# Side-chain swaps in a minibinder against a FimT family protein

The target is a pilus assembly FimT family protein from Photobacterium leiognathi.

Target sequence: MAAPSFNNLFASNTMKRTSTELRGLIVAAKSEAVMRGTDVYLHTIGLTSTKTLTDNWCLIATTDATITDCDHSNVLYKVDGSQMTGLNIQRHDSYATIRIDKMNGQPDFNNSALPIDWITFEKESGKAPIYPL

Starting binder sequence: SMLVDMVKAELKENLSFVESKVREAKKLSASLRGIILSRLKNDMEFAEDALKYVEEEVDDPEDVEELAEFVKEIKKELKKVRKKVLS

Predicted structure:
């Protein structure tokens, strides 16, 4: 059907943009941890372990182990959900926050060495790529 | 023309966002530079894809000409931002 193809163009653009921003934040956090010689924390705010249609969320990379909201002042990198509207999105049940180890720039999963799918999302009615760390 | 207006608005938003990111960065780290360059590539691709859609699916020469001219200007501005990032 021809009419949905224009909406598909915008949805595809949103999915690609979201994917690029999330990947960019994770890569940057790993690099910053090694360069700074300090742990970097990746926080989710406004996400749960259930896919929810929301744009009221953020992902923040910071040296602070705890934060309370998306307006945190000590921010190395941020992805704001308001720029990625129309996503059904969730984070992994066990990892609202991930610590990136300063020694090797790799995430620490409570003594687990296995990769996990930290953030998953899909455009309304569609499927999103799964983002392993 | 509504479709063209929607595309133009999105292109303006994309440009404004990346200009803001460069302006806010007083010092561009290698990581930040890479993220901005990746975003610029995506913005260029969207502009080209949107124009291609209008050329192929919207058989209206006035809409095609309007968007083609706007995309040309947006790409010019995106290239200016890329030069700042690379310099």
């Amino acid at each position: 059907m021809a009419a949905p193809s224009f909406n598909n163009l915008f949805a595809s653009n949103t999915m690609k943009r979201t994917s690029t921003e999330l990947r960019g934040l994770i890569v940057a956090a790993k690099s910053e941890a090694v360069m700074r010689g300090t742990d970097v924390y990746l926080h989710t705010i406004g996400l749960t372990s259930t896919k929810t249609l929301t744009d009221n969320w953020c992902l923040i990379a910071t040296t602070d182990a705890t934060i309370t909201d998306c307006d945190h002042s000590n921010v190395l990198y941020k992805v704001d959900g308001s720029q990625m509207t129309g996503l059904n999105i969730q984070r992994h049940d066990s990892y609202a926050t991930i610590r990136i180890d300063k020694m090797n720039g790799q995430p620490d999963f409570n003594n687990s060495a296995l990769p996990i799918d930290w953030i998953t999302f899909e455009k309304e009615s569609g499927k999103a790529p799964i983002y392993p760390l | 023309s509504m479709l063209v207006d929607m595309v133009k608005a999105e292109l303006k938003e994309n440009l404004s966002f990346v200009e803001s990111k460069v302006r806010e960065a007083k010092k561009l780290s290698a990581s930040l530079r890479g993220i901005i360059l990746s975003r610029l590539k995506n913005d260029m691709e969207f502009a080209e894809d949107a124009l291609k859609y209008v050329e192929e699916e919207v058989d209206d020469p006035e809409d095609v000409e309007e968007l083609a001219e706007f995309v040309k200007e947006i790409k010019k501005e995106l290239k200016k931002v890329r030069k700042k990032v690379l310099s």

All structures and effects described here are computed predictions, and none has been tested at the bench.

1. The first variant puts alanine in place of the binder's Glu10 and asparagine in place of Glu45. Glu10, on helix 1, lies against target Phe10 and forms a salt bridge with target Arg17, while Glu45, on helix 2, pairs with target Lys16. Predicted binding under these swaps is severely impaired. The binder can no longer be placed reliably. Lost packing and lost charge pairing may both contribute, but neither swap can be blamed alone.

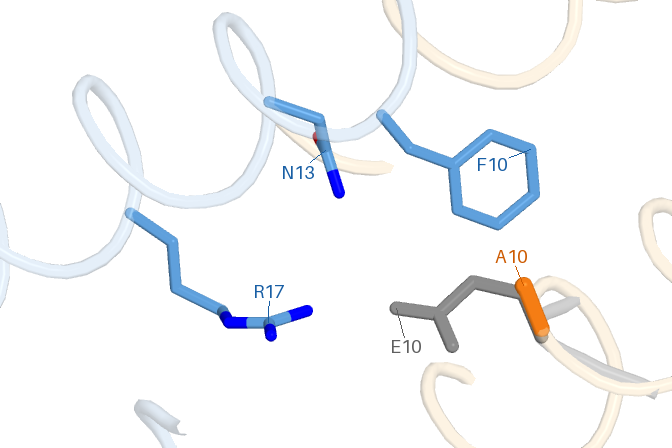
Alanine in place of binder Glu10, overlaid on the parent's pose near target Phe10, Asn13 and Arg17, with the old side chain gray, the new one orange and target residues blue. Only one of the repeated predictions is pictured each time, with dashes for its possible hydrogen bonds; the text counts only contacts that most of the models share.

2. Tyrosine goes in place of the binder's Val7, a helix 1 residue nestled against target Phe6 and Phe10. The model returns much weaker binding, with no dependable docking arrangement. Probably the space beside the two target rings accommodates an aliphatic side chain but not a long aromatic one tipped with a hydroxyl.

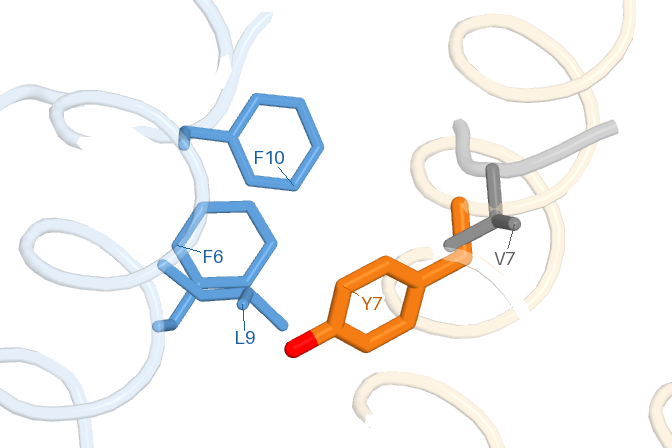
Tyrosine in place of binder Val7, with target Phe6, Leu9 and Phe10.

3. This variant has valine in place of binder Glu10 and alanine in place of Glu45, the partners of target Arg17 and Lys16 respectively. The computed verdict is reduced binding. The pose is uncertain, so there are no new contacts to interpret, though a short, nonpolar side chain at position 10 may suit the partly polar surface opposite it poorly.

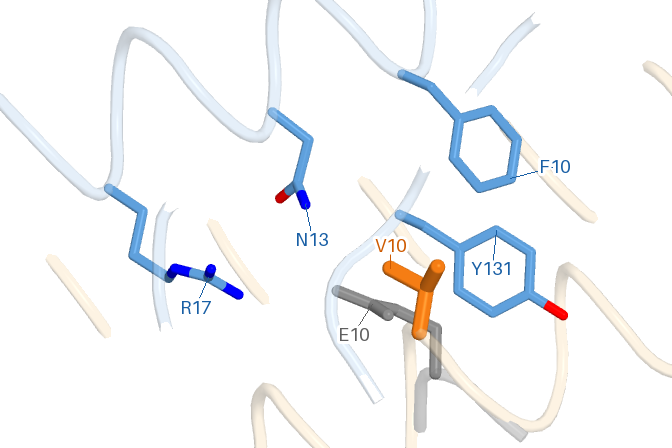
Valine in place of binder Glu10, with target Phe10, Asn13, Arg17 and Tyr131.

4. Next comes alanine in place of Ser29, a binder loop residue with no lasting target contact. Predicted binding under this swap is essentially preserved. Ala29 touches target Met35, binder Lys21 gains a hydrogen bond to the backbone of target Lys78, and binder Leu32 settles against target Gly24. These additions bring no clear benefit, and the starting design remains the parent sequence.

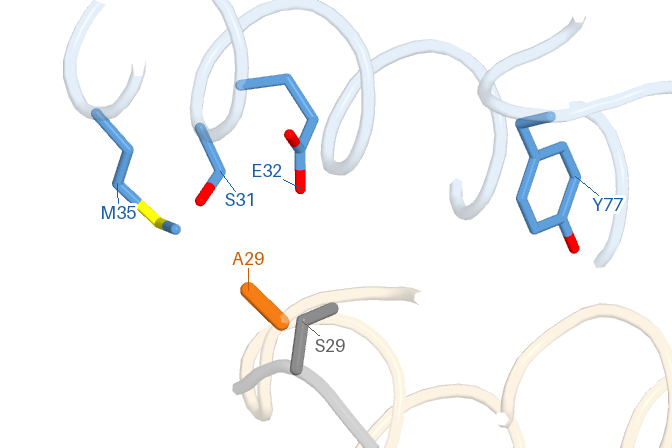
Alanine in place of binder Ser29, with target Ser31, Glu32, Met35 and Tyr77.

5. Binder helix 2 receives asparagine in place of Leu32, which grazes target Tyr77, and proline in place of Glu45, the partner of target Lys16. The model gives greatly impaired binding and no trustworthy placement. Proline lacks the amide hydrogen needed for helical hydrogen bonding, so a distorted helix is plausible, although exchanging a hydrophobic leucine for a polar residue could also contribute.

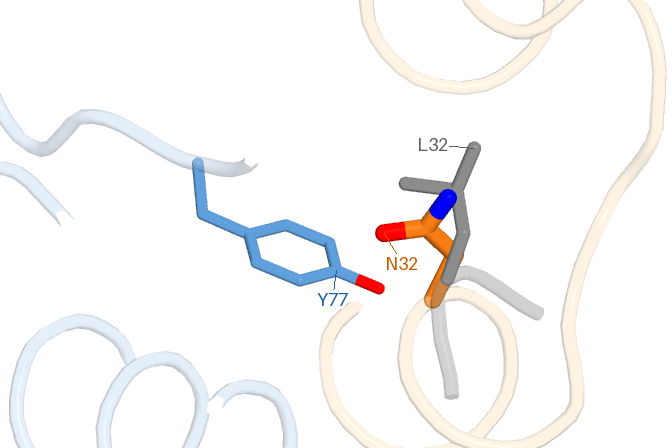
Asparagine in place of binder Leu32, with target Tyr77.

6. The binder now takes tryptophan in place of Leu3, which rests on target Phe6 from the start of helix 1, and alanine in place of Glu45, which pairs with target Lys16. The predicted verdict is roughly unchanged binding, and neither swap is kept. Trp3 touches target Ala3 as well as Phe6, while Ala45 makes no persistent contact. The salt bridge looks dispensable, unless tryptophan compensates for it, which points toward position 10 as the trouble in variant 3.

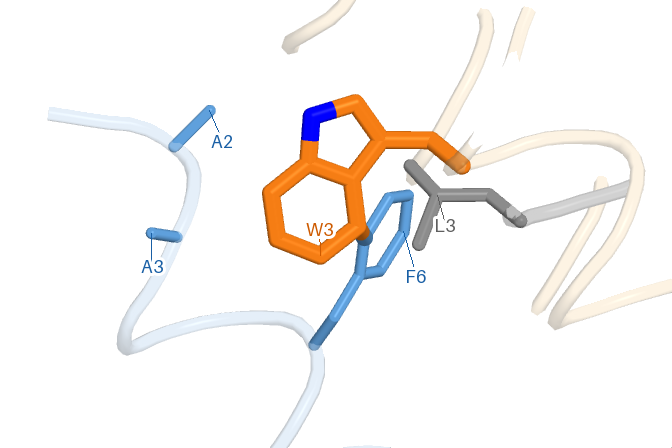
Tryptophan in place of binder Leu3, with target Ala2, Ala3 and Phe6.

7. Arginine goes in place of binder Lys21, a helix 1 residue that has no consistent partner on the target. Binding under this swap is predicted to improve, and the variant becomes the parent sequence. Arg21 forms a salt bridge with target Glu21, lies against and hydrogen bonds to target Tyr77, and also bonds to the backbone of target Lys78. Its broad, flat guanidinium group can engage several partners more readily than a lysine amine. That apparently outweighs the loss of two links, from binder Arg39 to target Glu21 and from binder Asn42 to target Thr20.

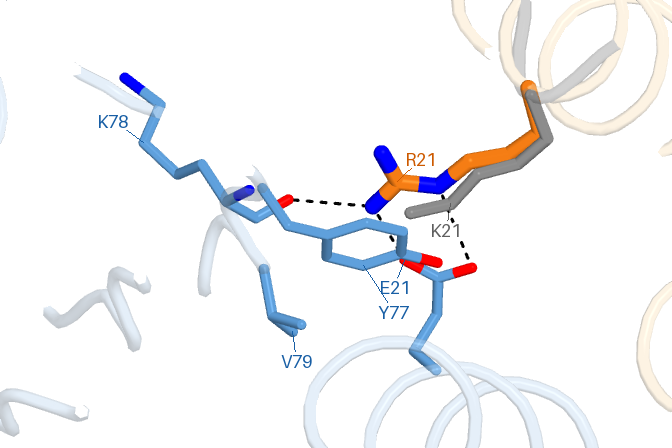
Arginine in place of binder Lys21, with the earlier binder overlaid on the new pose beside target Glu21, Tyr77, Lys78 and Val79.

8. This variant combines histidine in place of binder Arg21 with glutamine in place of Ser38. Arg21 holds target Glu21, Tyr77 and Lys78, while Ser38, on helix 2, only brushes target Thr20 and Arg23. Modelled binding falls sharply, and the complex has no convincing geometry. Histidine is shorter and mostly neutral, so it probably cannot maintain the arginine's network, but an effect of the larger Gln38 cannot be excluded.

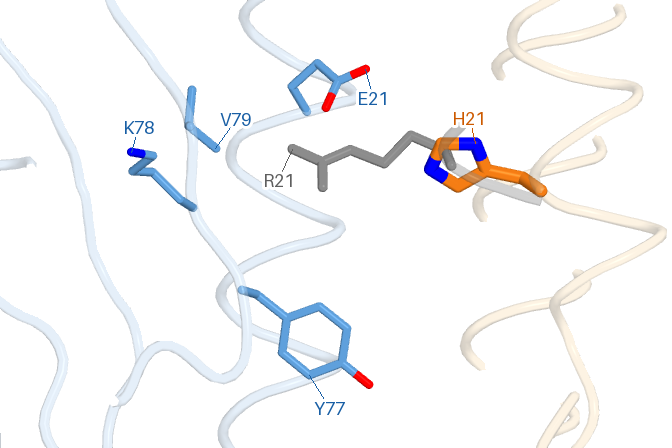
Histidine in place of binder Arg21, with target Glu21, Tyr77, Lys78 and Val79.

9. Tryptophan goes in place of Arg39 on binder helix 2. This arginine lies against target Thr20 and Arg17, close to the latter's positive charge. The computed verdict is greatly reduced binding, with no reliable pose. The swap removes a pairing of like charges, but the rigid, bulky indole is probably a poor fit for this polar patch.

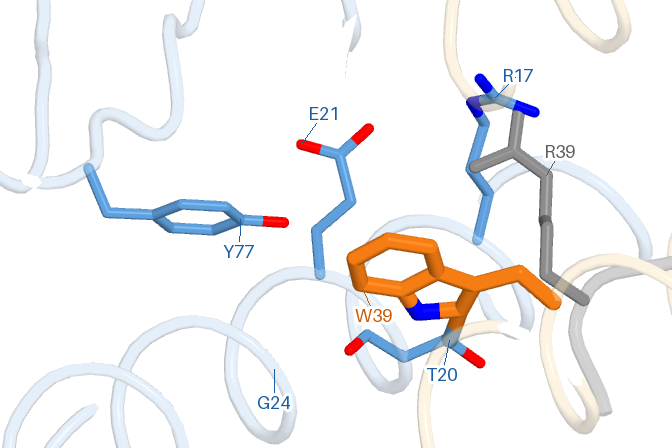
Tryptophan in place of binder Arg39, with target Arg17, Thr20, Glu21, Gly24 and Tyr77.

10. Two binder charges are reversed, with lysine in place of Glu10 and glutamate in place of Lys80. In the parent sequence, Glu10 contacts target Phe10, Asn13 and Arg17, whereas Lys80, on helix 3, has no regular target contact. Predicted binding under the pair is improved, and both are carried forward. Lys10 lies along target Phe10 and Asn13 and hydrogen bonds to target Thr14, despite the nearby charge of target Arg17. Binder Phe17 gains contact with that arginine, and binder Asp43 bonds to target Asn13. Glu80 stays out of contact, so the reach of Lys10 is the likelier explanation, although the swaps are not tested separately.

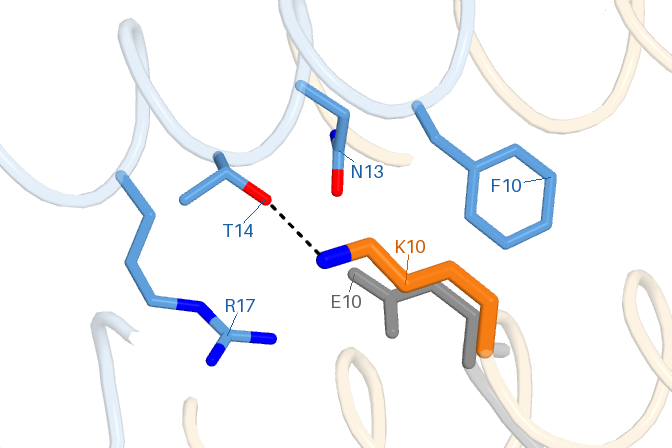
Lysine in place of binder Glu10, with target Phe10, Asn13, Thr14 and Arg17.

11. Leucine goes in place of binder Phe46, whose ring extends from helix 2 to cover target Leu9, Phe10 and Asn13. The model predicts a large loss of binding and cannot settle the binder on the target. Hydrophobic character alone seems insufficient here, and the breadth of the aromatic ring is probably needed to span these residues.

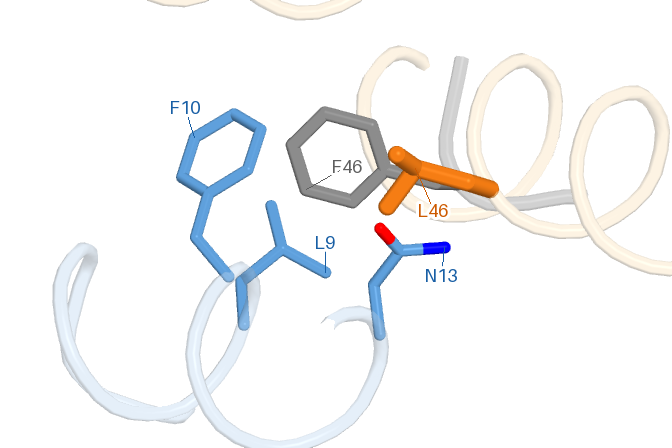
Leucine in place of binder Phe46, with target Leu9, Phe10 and Asn13.

12. One helical turn along, the binder takes leucine in place of Asp49, which makes only glancing contact with target Leu9. The predicted verdict is much reduced binding. Leu49 does pack against that leucine, but binder Phe17 loses target Met84, and binder Asp43 loses its hydrogen bond to target Asn13. The new contact may shift the binder unfavorably, though these losses hardly explain so large a drop.

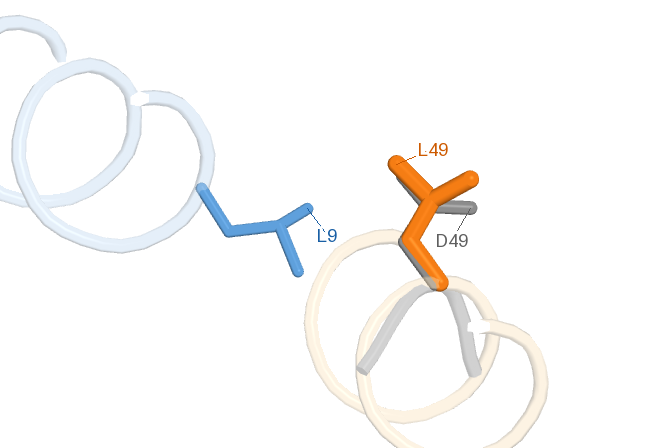
Leucine in place of binder Asp49, with target Leu9.

13. Valine goes in place of binder Leu3, which in the current parent sequence touches target Phe6 and Tyr131. Modelled binding under this swap is about the same, and leucine stays. Val3 keeps the contact with Phe6 but not Tyr131, and the bond from binder Asp43 to target Asn13 disappears. Neither lost contact seems essential.

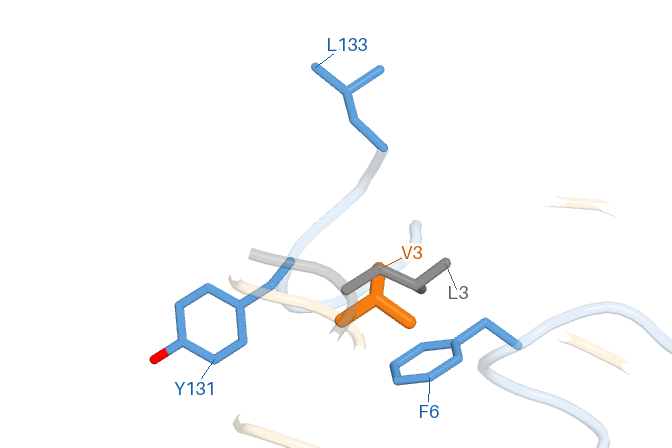
Valine in place of binder Leu3, with target Phe6, Tyr131 and Leu133.

14. Aspartate in place of binder Leu3 puts a charge at the same site beside target Phe6 and Tyr131. The model shows binding largely unaltered, and the parent sequence is retained. Asp3 still touches Phe6, and binder Glu45 pairs with target Lys16, while binder Lys10, Phe17 and Asp43 lose their links to target Thr14, Met84 and Asn13 respectively. Position 3 is probably exposed enough, at the end of the helix, to accept very different side chains.

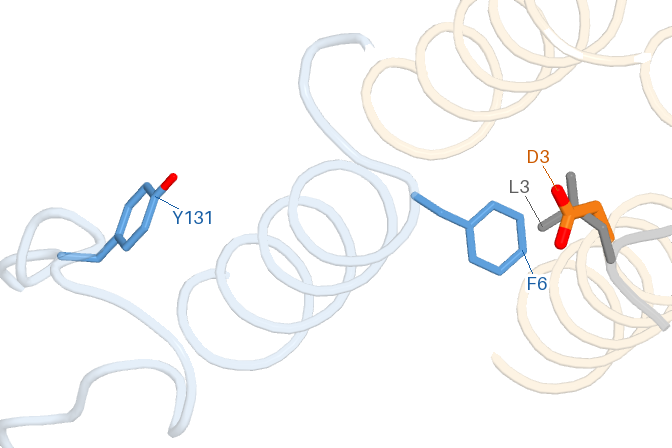
Aspartate in place of binder Leu3, with target Phe6 and Tyr131.

15. Binder helix 1 receives leucine in place of Val7, which sits against target Phe6 and Phe10, and threonine in place of Asn14, which hydrogen bonds to target Asn13 and Arg17. The computed verdict is little change in binding, so the pair is not adopted. Leu7 keeps both aromatic neighbors, but Thr14 scarcely reaches the asparagine's partners. Binder Lys10 loses target Asn13 and Thr14, and binder Glu13 no longer packs against target Arg17, while binder Glu45 pairs with target Lys16. Gains and losses may roughly cancel.

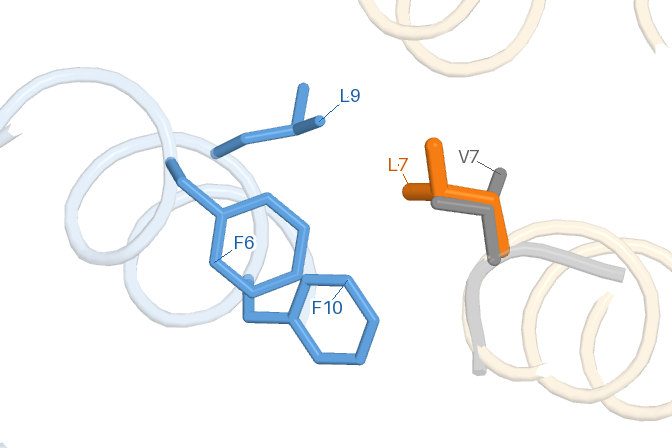
Leucine in place of binder Val7, with target Phe6, Leu9 and Phe10.

16. Phenylalanine goes in place of binder Lys10, which runs along target Phe10 and Asn13 and bonds to Thr14, close to target Arg17. Predicted binding under this swap is strongly impaired. The ring still touches target Phe10 and Asn13 but cannot make the hydrogen bond. Binder Val7, Glu13 and Ile35 also lose their packing against target Phe10, Arg17 and Thr20 respectively. Since variants 14 and 15 shed the Thr14 bond at little cost, the likelier problem is a rigid ring disturbing the surrounding fit.

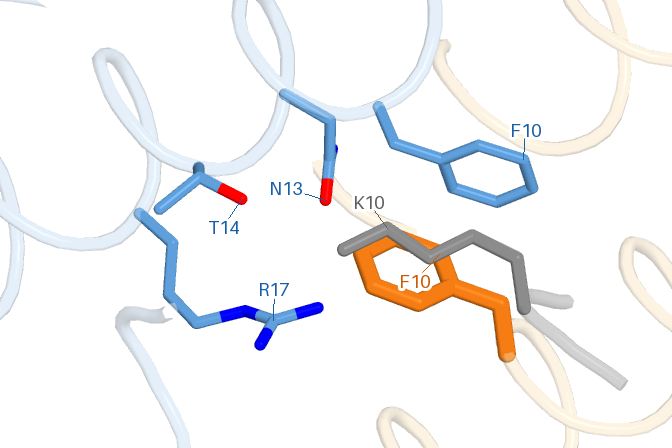
Phenylalanine in place of binder Lys10, with target Phe10, Asn13, Thr14 and Arg17.

17. Aspartate goes in place of binder Arg39, which rests against the similarly charged target Arg17. The model predicts improved binding, and the swap is kept. Asp39 forms a salt bridge with that arginine, and turning repulsion into attraction probably outweighs its own proximity to target Glu21. Binder Lys10 and Ser29 gain hydrogen bonds to target Asn13 and Tyr77 respectively, and binder Ser31 meets target Ala28. Target Arg17 loses its contacts with binder Glu13 but is no longer close to the charge of Lys10.

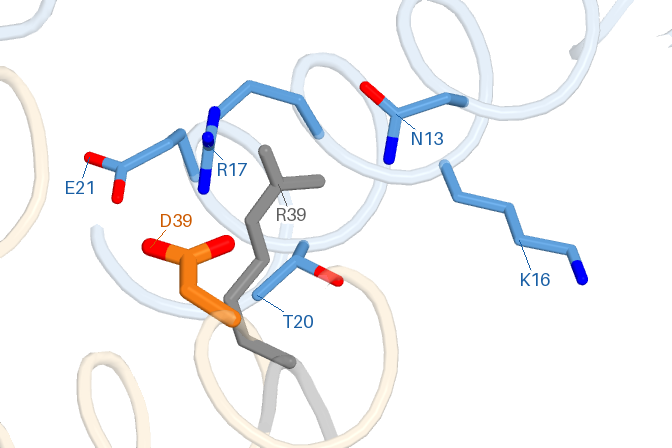
Aspartate in place of binder Arg39, with target Asn13, Lys16, Arg17, Thr20 and Glu21.

The best design overall is variant 17, which differs from the starting binder by Lys10, Arg21, Asp39 and Glu80. It is predicted to bind far better than the start, and its interface is modelled with confidence.

Final binder sequence: SMLVDMVKAKLKENLSFVESRVREAKKLSASLRGIILSDLKNDMEFAEDALKYVEEEVDDPEDVEELAEFVKEIKKELKEVRKKVLS

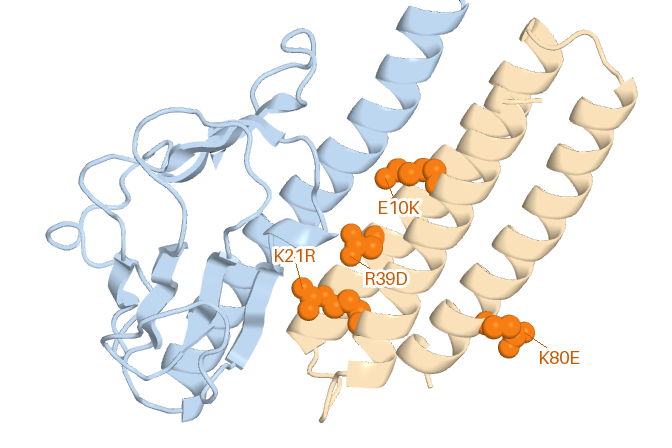
The whole final complex, with the target pale blue, the binder pale orange and side chains that differ from the start shown as orange spheres.

The predictions favor a binder that covers the target's Phe6, Leu9 and Phe10 with well-fitted hydrophobic side chains. That means an aromatic ring at binder position 46 and an aliphatic residue at position 7, supported by Met6 and Tyr53. Further along, binder Phe17 spans target Arg17, Glu21, Gln83 and Met84, and binder Ile35 lies over target Gly24, although neither is varied here.

On the polar part of the site, the predictions favor reach and matched charge. Arginine at binder position 21 ties together target Glu21 and the Lys78 backbone, while aspartate at 39 joins binder Asp43 in pairing with target Arg17. Binder position 10 appears to want a long, flexible side chain with a polar tip, such as lysine, that can cross target Phe10 toward Asn13 and Thr14.

Binder position 3 is permissive, and alanine appears tolerated at 29 and 45. The models argue against the aromatic swaps tried at 7, 10 and 39, and against leucine at 46 or 49. Histidine at 21 and proline within helix 2 are also suspect, though each appears only alongside another swap. Throughout, the predicted gains come with well-placed charged side chains, and added hydrophobic bulk brings none.